A glutamine near the N terminus of the target reaches from its helix into a cluster of nanobody side chains. The target is the CinA C-terminal domain-containing protein of Paenalcaligenes hominis. All structures and outcomes here are computed predictions, and none comes from an experiment.

Target sequence: MSTQAQPLINRLFELKLTITTVESCTAGLVASLLSEHPKAGSLLESGLVTYTPESKMDLLGIHPGIFEKYNLTSEKVAHEMAVGAAKLTRATTVIATTGVLDDTAEPEIPAGTVCFAWLYKMGETKPKLFTRTHVFDGSEQDRCQQAALYALTLAAELYEQHVHSKDAKHS

Starting nanobody, numbered sequentially along the chain: QVQLVESGGGLVQPRGSLRLSCAASGFTSSIPLMSWYRQAPGKEREMVSTIFFGDGATNYSDSVKGRFTISRDNAKNTVYLHMNSLKPEDTAVYYCNAITPDGSPWGQGTQVTVSS

In silico complex, binder last:
Amino acid sequence: MSTQAQPLINRLFELKLTITTVESCTAGLVASLLSEHPKAGSLLESGLVTYTPESKMDLLGIHPGIFEKYNLTSEKVAHEMAVGAAKLTRATTVIATTGVLDDTAEPEIPAGTVCFAWLYKMGETKPKLFTRTHVFDGSEQDRCQQAALYALTLAAELYEQHVHSKDAKHS
Amino acid sequence: QVQLVESGGGLVQPRGSLRLSCAASGFTSSIPLMSWYRQAPGKEREMVSTIFFGDGATNYSDSVKGRFTISRDNAKNTVYLHMNSLKPEDTAVYYCNAITPDGSPWGQGTQVTVSS
């Protein structure tokens, strides 16, 4: 598992990103993968695991009303997790994950659904924030692994295409 | 939607070789990462090899290092797995996977059987 991610982690390091993760369903796997870089102290700033709604409220300051209106597995909750964690970190980048990895499905939330947020701090301007939802196939282990790889892959892709691109600076 | 189609599986003798192909179609942007996985009967699906779009960096599980090579033909959007020095333990259904902005699709799988 760890060897699969090494080139991706090297890419994030070369982009000069510093990363804080705030994870629910992936339970620290995103942070664990980042920590395997030889220079992890320059890449991974912190990892937070907020598995329950109460921990999201207590640690991230997410308003309880969010959980009254939105499922825990939603882009809105992922968004709020990223915003909450961003207030706690000096990292340039926050990656948030929340979802359902086991076979327990809800009518509107298929099993294997994970919602993501990526937040990039932009100095004095508003941060850029992106959200995505994807349904992962396979076992619970497959889903967790794929979700973590997806989170890290898109962290690099979104940064290069929409944050650091010369075209993005002029649009 | 992104679709992945594997081919090239079959029956082979120990120490033999096979080349698997995975053709990708239906994507709207470049595919950042493609991987080969395998699943032997009664076991979890496991990573075999990964190739990254940008610098073409590759990664391999310990069980296949030195024997398998992953490569990509960007013009054809096809990834290959060159398998050499095959062992009975390599018997599995081999799956192609991609990580794209639109999801993480899997192919249908191709059977590789190494006679014991």

That glutamine, Gln4, hydrogen-bonds with binder Ser35, Tyr37 and Thr50 and rests against Met47. Nearby, CDR2 covers target Pro7 and Leu8. CDR1 and CDR3 lie along the target helix carrying Gln146, Tyr150 and Thr153, with CDR3 also reaching strand residues His134 and Phe136. Framework Arg45 forms a salt bridge with target Asp142. This nanobody is the first working design, and each mutant is built on and compared with the working design of the moment.

G103F with S104Y, in CDR3, weakens the modelled interaction. Binder Gly103 only grazes target His134 and Tyr150, while Ser104 sits against target Phe136 and hydrogen-bonds to Gln146. The mutant has no reliable pose, so crowding by the two new rings is only an inference.

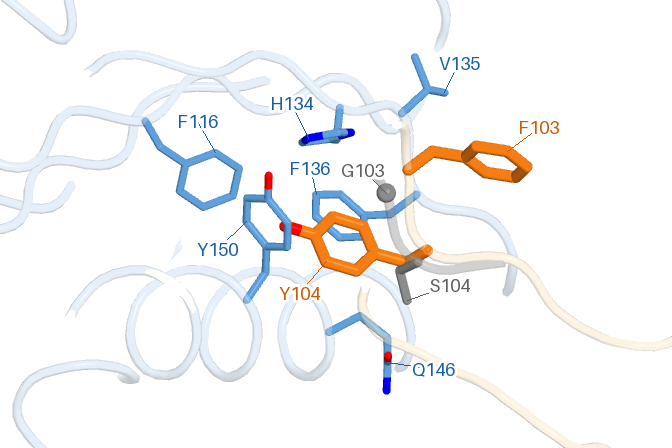
G103F and S104Y overlaid on the earlier pose near target His134, Phe136, Gln146 and Tyr150, with old side chains gray, new ones orange and target residues blue. Only one of the repeated predictions is pictured each time, with dashes for its possible hydrogen bonds; the description keeps to bonds found in a majority of the models.

G54K, in CDR2, strengthens the modelled interaction. The glycine has no lasting contact, whereas the lysine reaches target Glu160 and forms a salt bridge. That pairing apparently outweighs the nearby positive charge of target Arg11. Framework Glu44 also gains contact with target Gln141. G54K enters the working design.

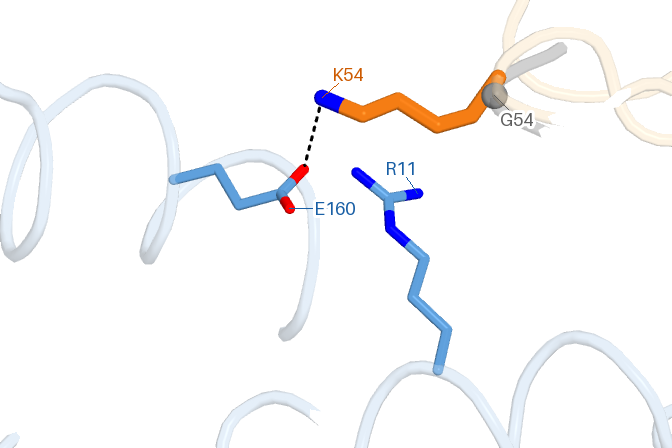
G54K with target Arg11 and Glu160.

With G103Y and S104H, the modelled interaction gets much weaker. In the working design, Ser104 touches target Phe136 and bonds to Gln146, and its backbone bonds to His134. No dependable pose emerges for the mutant. This stretch of CDR3 may lack room for two rings, though neither replacement is tested alone.

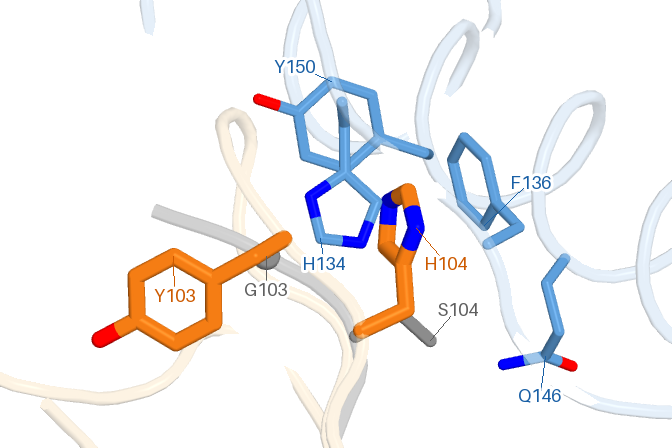
G103Y and S104H overlaid on the earlier pose beside target His134, Phe136, Gln146 and Tyr150.

F52Y and F53L, both in CDR2, make the predicted interaction stronger. Binder Phe52 lies on target Pro7 and Leu8, while Tyr52 lies against Arg11, a neighbour that may suit a more polar ring. Position 53 has no persistent contact in either form, and binder Ser35 and Tyr37 lose their bonds to target Gln4, so the contacts do not readily explain the gain. Both replacements are kept.

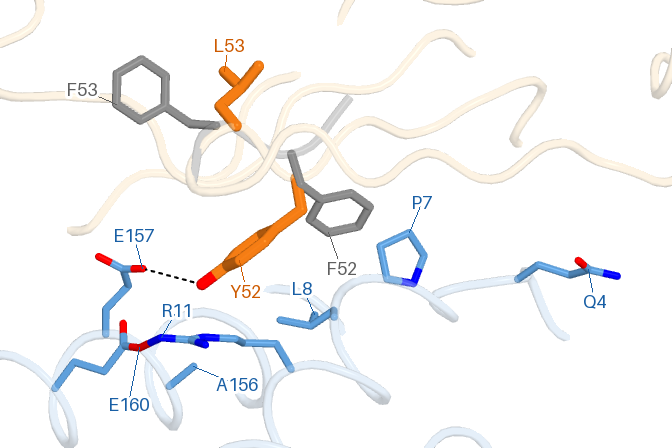
F52Y and F53L near target Gln4, Pro7, Leu8 and Arg11.

P32D, in CDR1, gives a weaker modelled interaction. The proline rests on target Thr153 and Glu157. Aspartate still touches Thr153 but brings its negative charge close to Glu157, making repulsion a likely cause. The working design keeps Pro32.

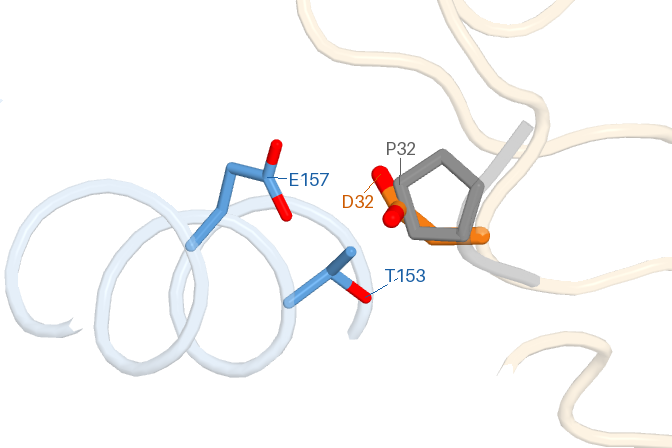
P32D beside target Thr153 and Glu157.

After N97Q, at the base of CDR3, the modelled interaction is much weaker. Either amide hydrogen-bonds to target Gln146, but the mutant loses the salt bridge from binder Arg45 to target Asp142 and the contact of binder Ser104 with target Phe136. Accommodating the extra methylene may push neighbouring parts of the interface apart.

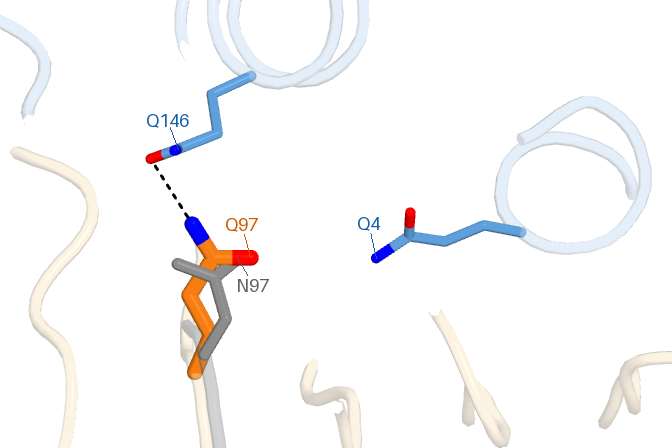
N97Q with target Gln4 and Gln146.

N59T in CDR2 and I99M in CDR3 together weaken the predicted interaction greatly. Binder Asn59 touches target Pro7, whereas the threonine finds no regular partner. Binder Ile99 sits on target Leu149, Tyr150 and Thr153; methionine keeps Leu149 and otherwise meets Gln4. The whole nanobody docks differently, and the loss cannot be assigned to either replacement.

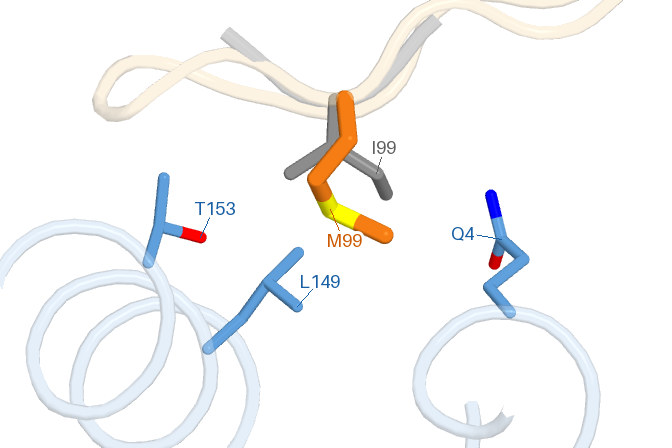
I99M near target Gln4, Leu149 and Thr153, with the old binder overlaid on the new pose.

The CDR2 pair A57P and T58Y leaves the modelled interaction weaker. Proline preserves the alanine's contact with target Pro7, while tyrosine loses the threonine's faint touch there. Binder Ser35 and Tyr37 regain their bonds to target Gln4, but framework Glu44 loses its bond to target Ser139. These mixed changes offer no clear explanation.

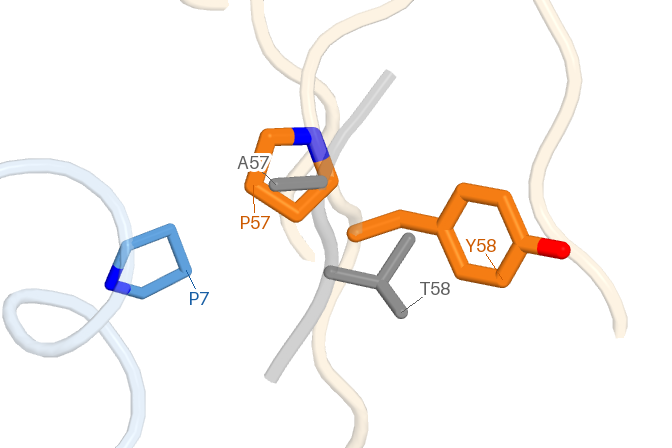
A57P and T58Y beside target Pro7.

K54N with I99V makes the modelled interaction far weaker. Neutral Asn54 gives up the salt bridge to target Glu160, and the shorter Val99 keeps target Tyr150 and Thr153 but no longer reaches Leu149. Binder Glu44 also parts from target Ser139, and binder Tyr52 from target Arg11. Lost charge pairing and thinner hydrophobic packing could both contribute.

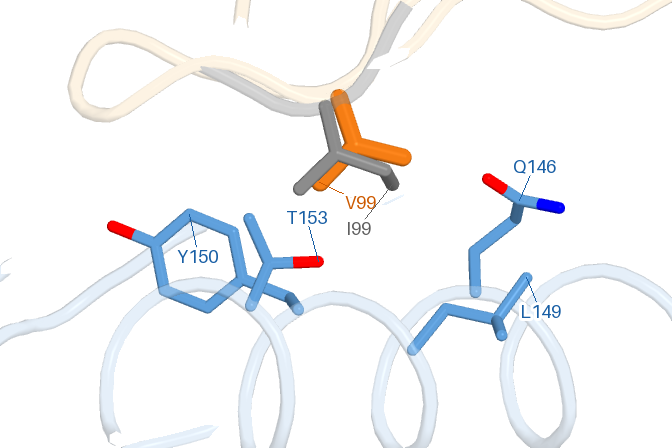
I99V with target Gln146, Leu149, Tyr150 and Thr153.

For L33F in CDR1 with P101G in CDR3, the predicted interaction is much weaker. Phe33 settles against target Leu8 and Leu149, where leucine only skims the surface, and binder Ser104 gains a bond to target Gln146. Gly101, however, loses the proline's backbone bond to target Tyr150 and most of its contact with Leu154. A more flexible CDR3 may cost more than the new ring supplies, but the two effects are not separated.

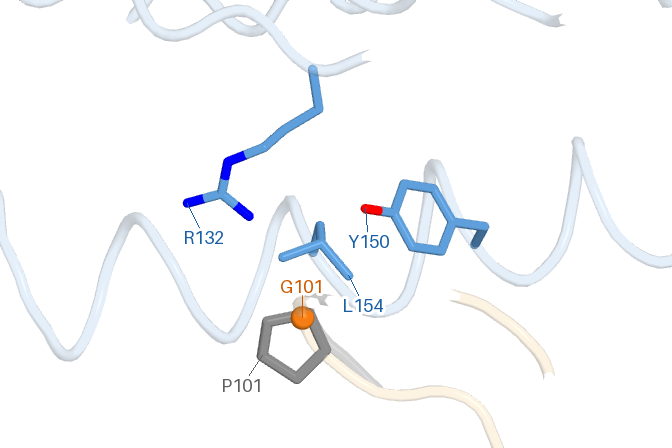
P101G near target Arg132, Tyr150 and Leu154.

Y52F and S104N sharply weaken the modelled interaction. Phe52 holds on to target Arg11 and adds Pro7 and Leu8. Asn104 stays against target Phe136 and bonds to both the side chain and backbone of Gln146, but lacks the serine's backbone bond to His134. The contacts look no poorer overall and do not account for so large a drop.

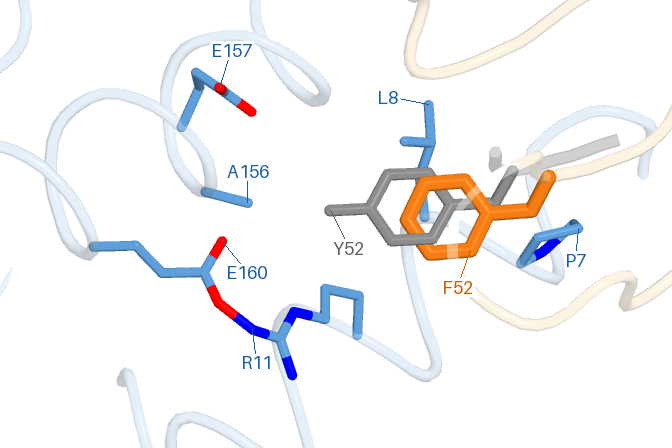
Y52F with target Pro7, Leu8 and Arg11.

With I99L and P101L in CDR3, the modelled interaction becomes far weaker. The original isoleucine and proline together cover target Leu149, Tyr150, Thr153 and Leu154, and the mutant cannot be placed with confidence. Since both new residues are hydrophobic, hydrophobicity alone seems insufficient here; side-chain branching or loop shape may matter too.

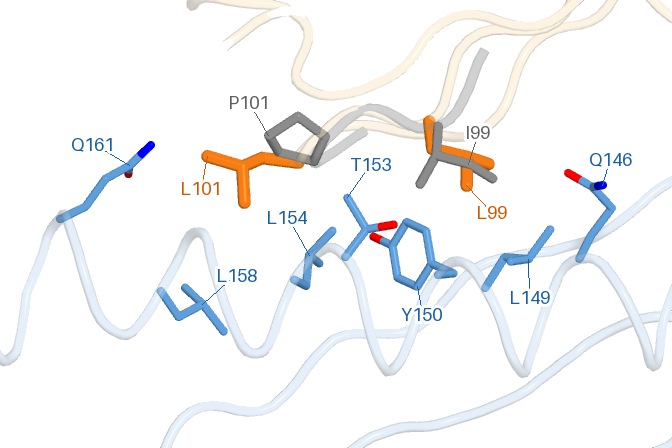
I99L and P101L near target Leu149, Tyr150, Thr153 and Leu154.

P101R alone makes the predicted interaction much weaker. Arginine retains the backbone bond to target Tyr150 and adds a hydrogen bond to Gln161, but loses the proline's contact with Leu154. Binder Ser104 also loses its backbone bond to target His134. A long, positive side chain may seat the loop poorly here.

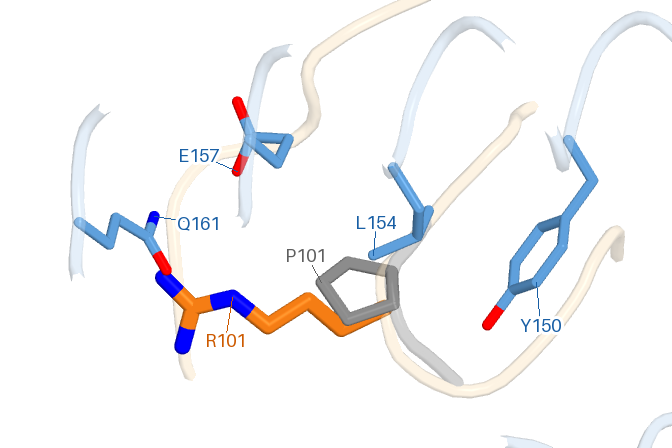
P101R with target Tyr150, Leu154, Glu157 and Gln161.

P32F with P101E makes the modelled interaction stronger. Phe32 keeps target Thr153 and Glu157 and extends onto Leu154, which Glu101 vacates while preserving the backbone bond to Tyr150. Binder Ser35, Tyr37 and Thr50 all regain bonds to target Gln4. In exchange, binder Tyr52 leaves target Arg11, Asn59 leaves target Pro7, and Ser104 loses its backbone bond to target His134. The ring may take over the packing role of Pro101, although neither replacement is isolated. Both join the working design.

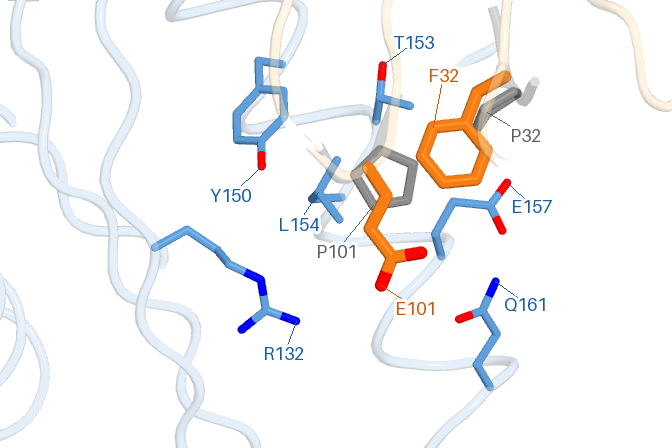
P32F and P101E among target Arg132, Tyr150, Thr153, Leu154 and Glu157.

F32L and S104K yield a far weaker modelled interaction. Leucine removes the ring that spans target Thr153, Leu154 and Glu157, and lysine puts a long, charged chain where serine fits beside target Phe136 and Gln146. Without a trustworthy pose, either could be responsible.

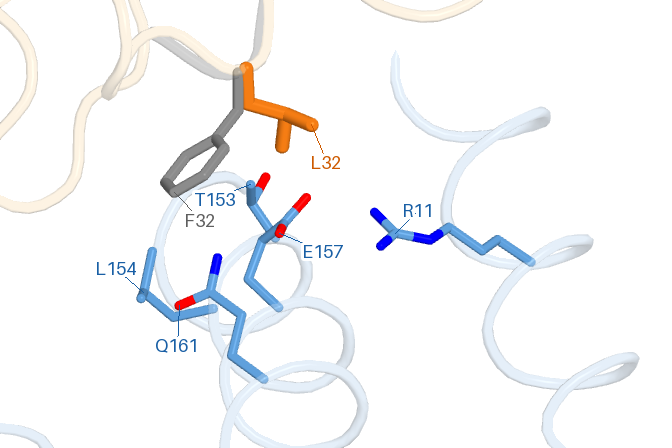
F32L overlaid on the earlier pose near target Thr153, Leu154 and Glu157.

Pairing F32L with N97R also weakens the predicted interaction greatly. Along with the loss of the CDR1 ring, the small amide that bonds to target Gln146 becomes a bulky cation, and the pose is uncertain. As with N97Q, extra length at position 97 may be a problem, but the shared F32L could equally explain this result and the previous one.

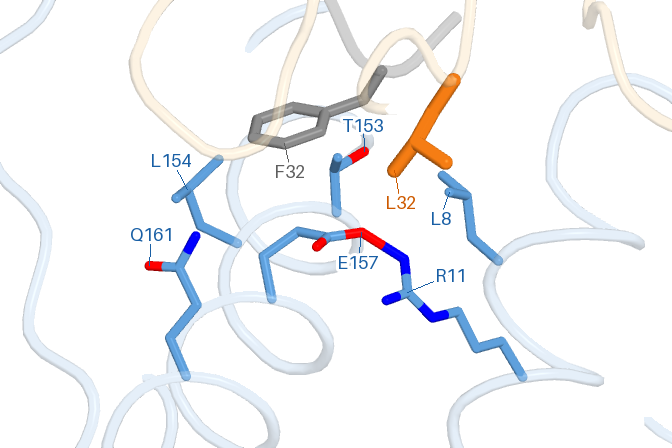
F32L with target Leu8, Arg11, Thr153, Leu154 and Glu157.

Under S35G in CDR1 and S104D in CDR3, the modelled interaction gets much weaker. Glycine lacks the hydroxyl that bonds to target Gln4, and aspartate introduces a charge where serine meets target Phe136 and Gln146. Both are plausible costs, but there is no reliable pose against which to check them.

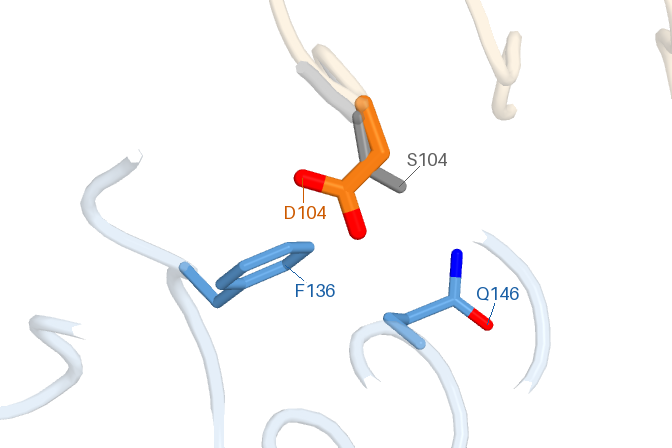
S104D overlaid on the earlier pose beside target Phe136 and Gln146.

F32Y with D55G leaves the modelled interaction essentially unchanged. Tyrosine covers target Thr153, Leu154 and Glu157 just as phenylalanine does, suggesting that the ring matters more than the hydroxyl. CDR2 position 55 makes no sustained contact with either residue in place. Neither replacement is adopted.

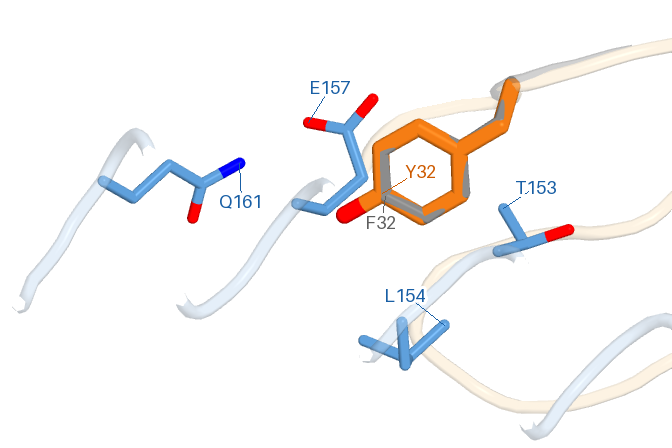
F32Y with target Thr153, Leu154, Glu157 and Gln161.

The best design overall carries P32F, F52Y, F53L, G54K and P101E. Its interface is predicted with confidence, and its modelled interaction is far stronger than that of the starting nanobody.

Final sequence: QVQLVESGGGLVQPRGSLRLSCAASGFTSSIFLMSWYRQAPGKEREMVSTIYLKDGATNYSDSVKGRFTISRDNAKNTVYLHMNSLKPEDTAVYYCNAITEDGSPWGQGTQVTVSS

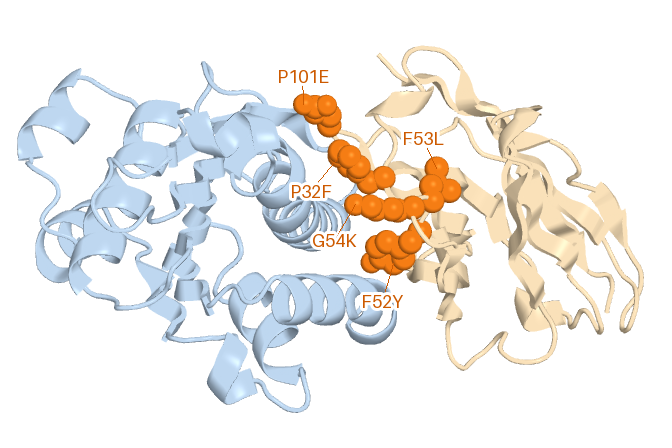
The whole final complex, with the target pale blue, the binder pale orange and the side chains that differ from the start as orange spheres.

The predictions favor a binder that surrounds the target's interface glutamines with polar partners: Ser35, Tyr37 and Thr50 for target Gln4, and Tyr37, Asn97 and Ser104 for target Gln146, backed by packing from Met47 and Trp106 respectively. On the target helix from Leu149 to Glu157, they favor isoleucine at binder position 99 and an aromatic ring at 32, the latter alongside Glu101 and its backbone bond to target Tyr150. Binder Tyr52, which arrives with Leu53, ends up covering target Pro7 and Leu8 and bonding to the backbone of Gln4. Positive side chains at binder positions 45 and 54 pair with target Asp142 and Glu160.

The clearest things to avoid, each predicted to weaken binding on its own, are aspartate at binder position 32, the longer glutamine at 97 and arginine at 101. Every mutant that replaces binder Ile99 or Ser104 also fares worse, though always with a second replacement present. The predictions therefore favor keeping that isoleucine and leaving the Gly103–Ser104 stretch small and uncharged.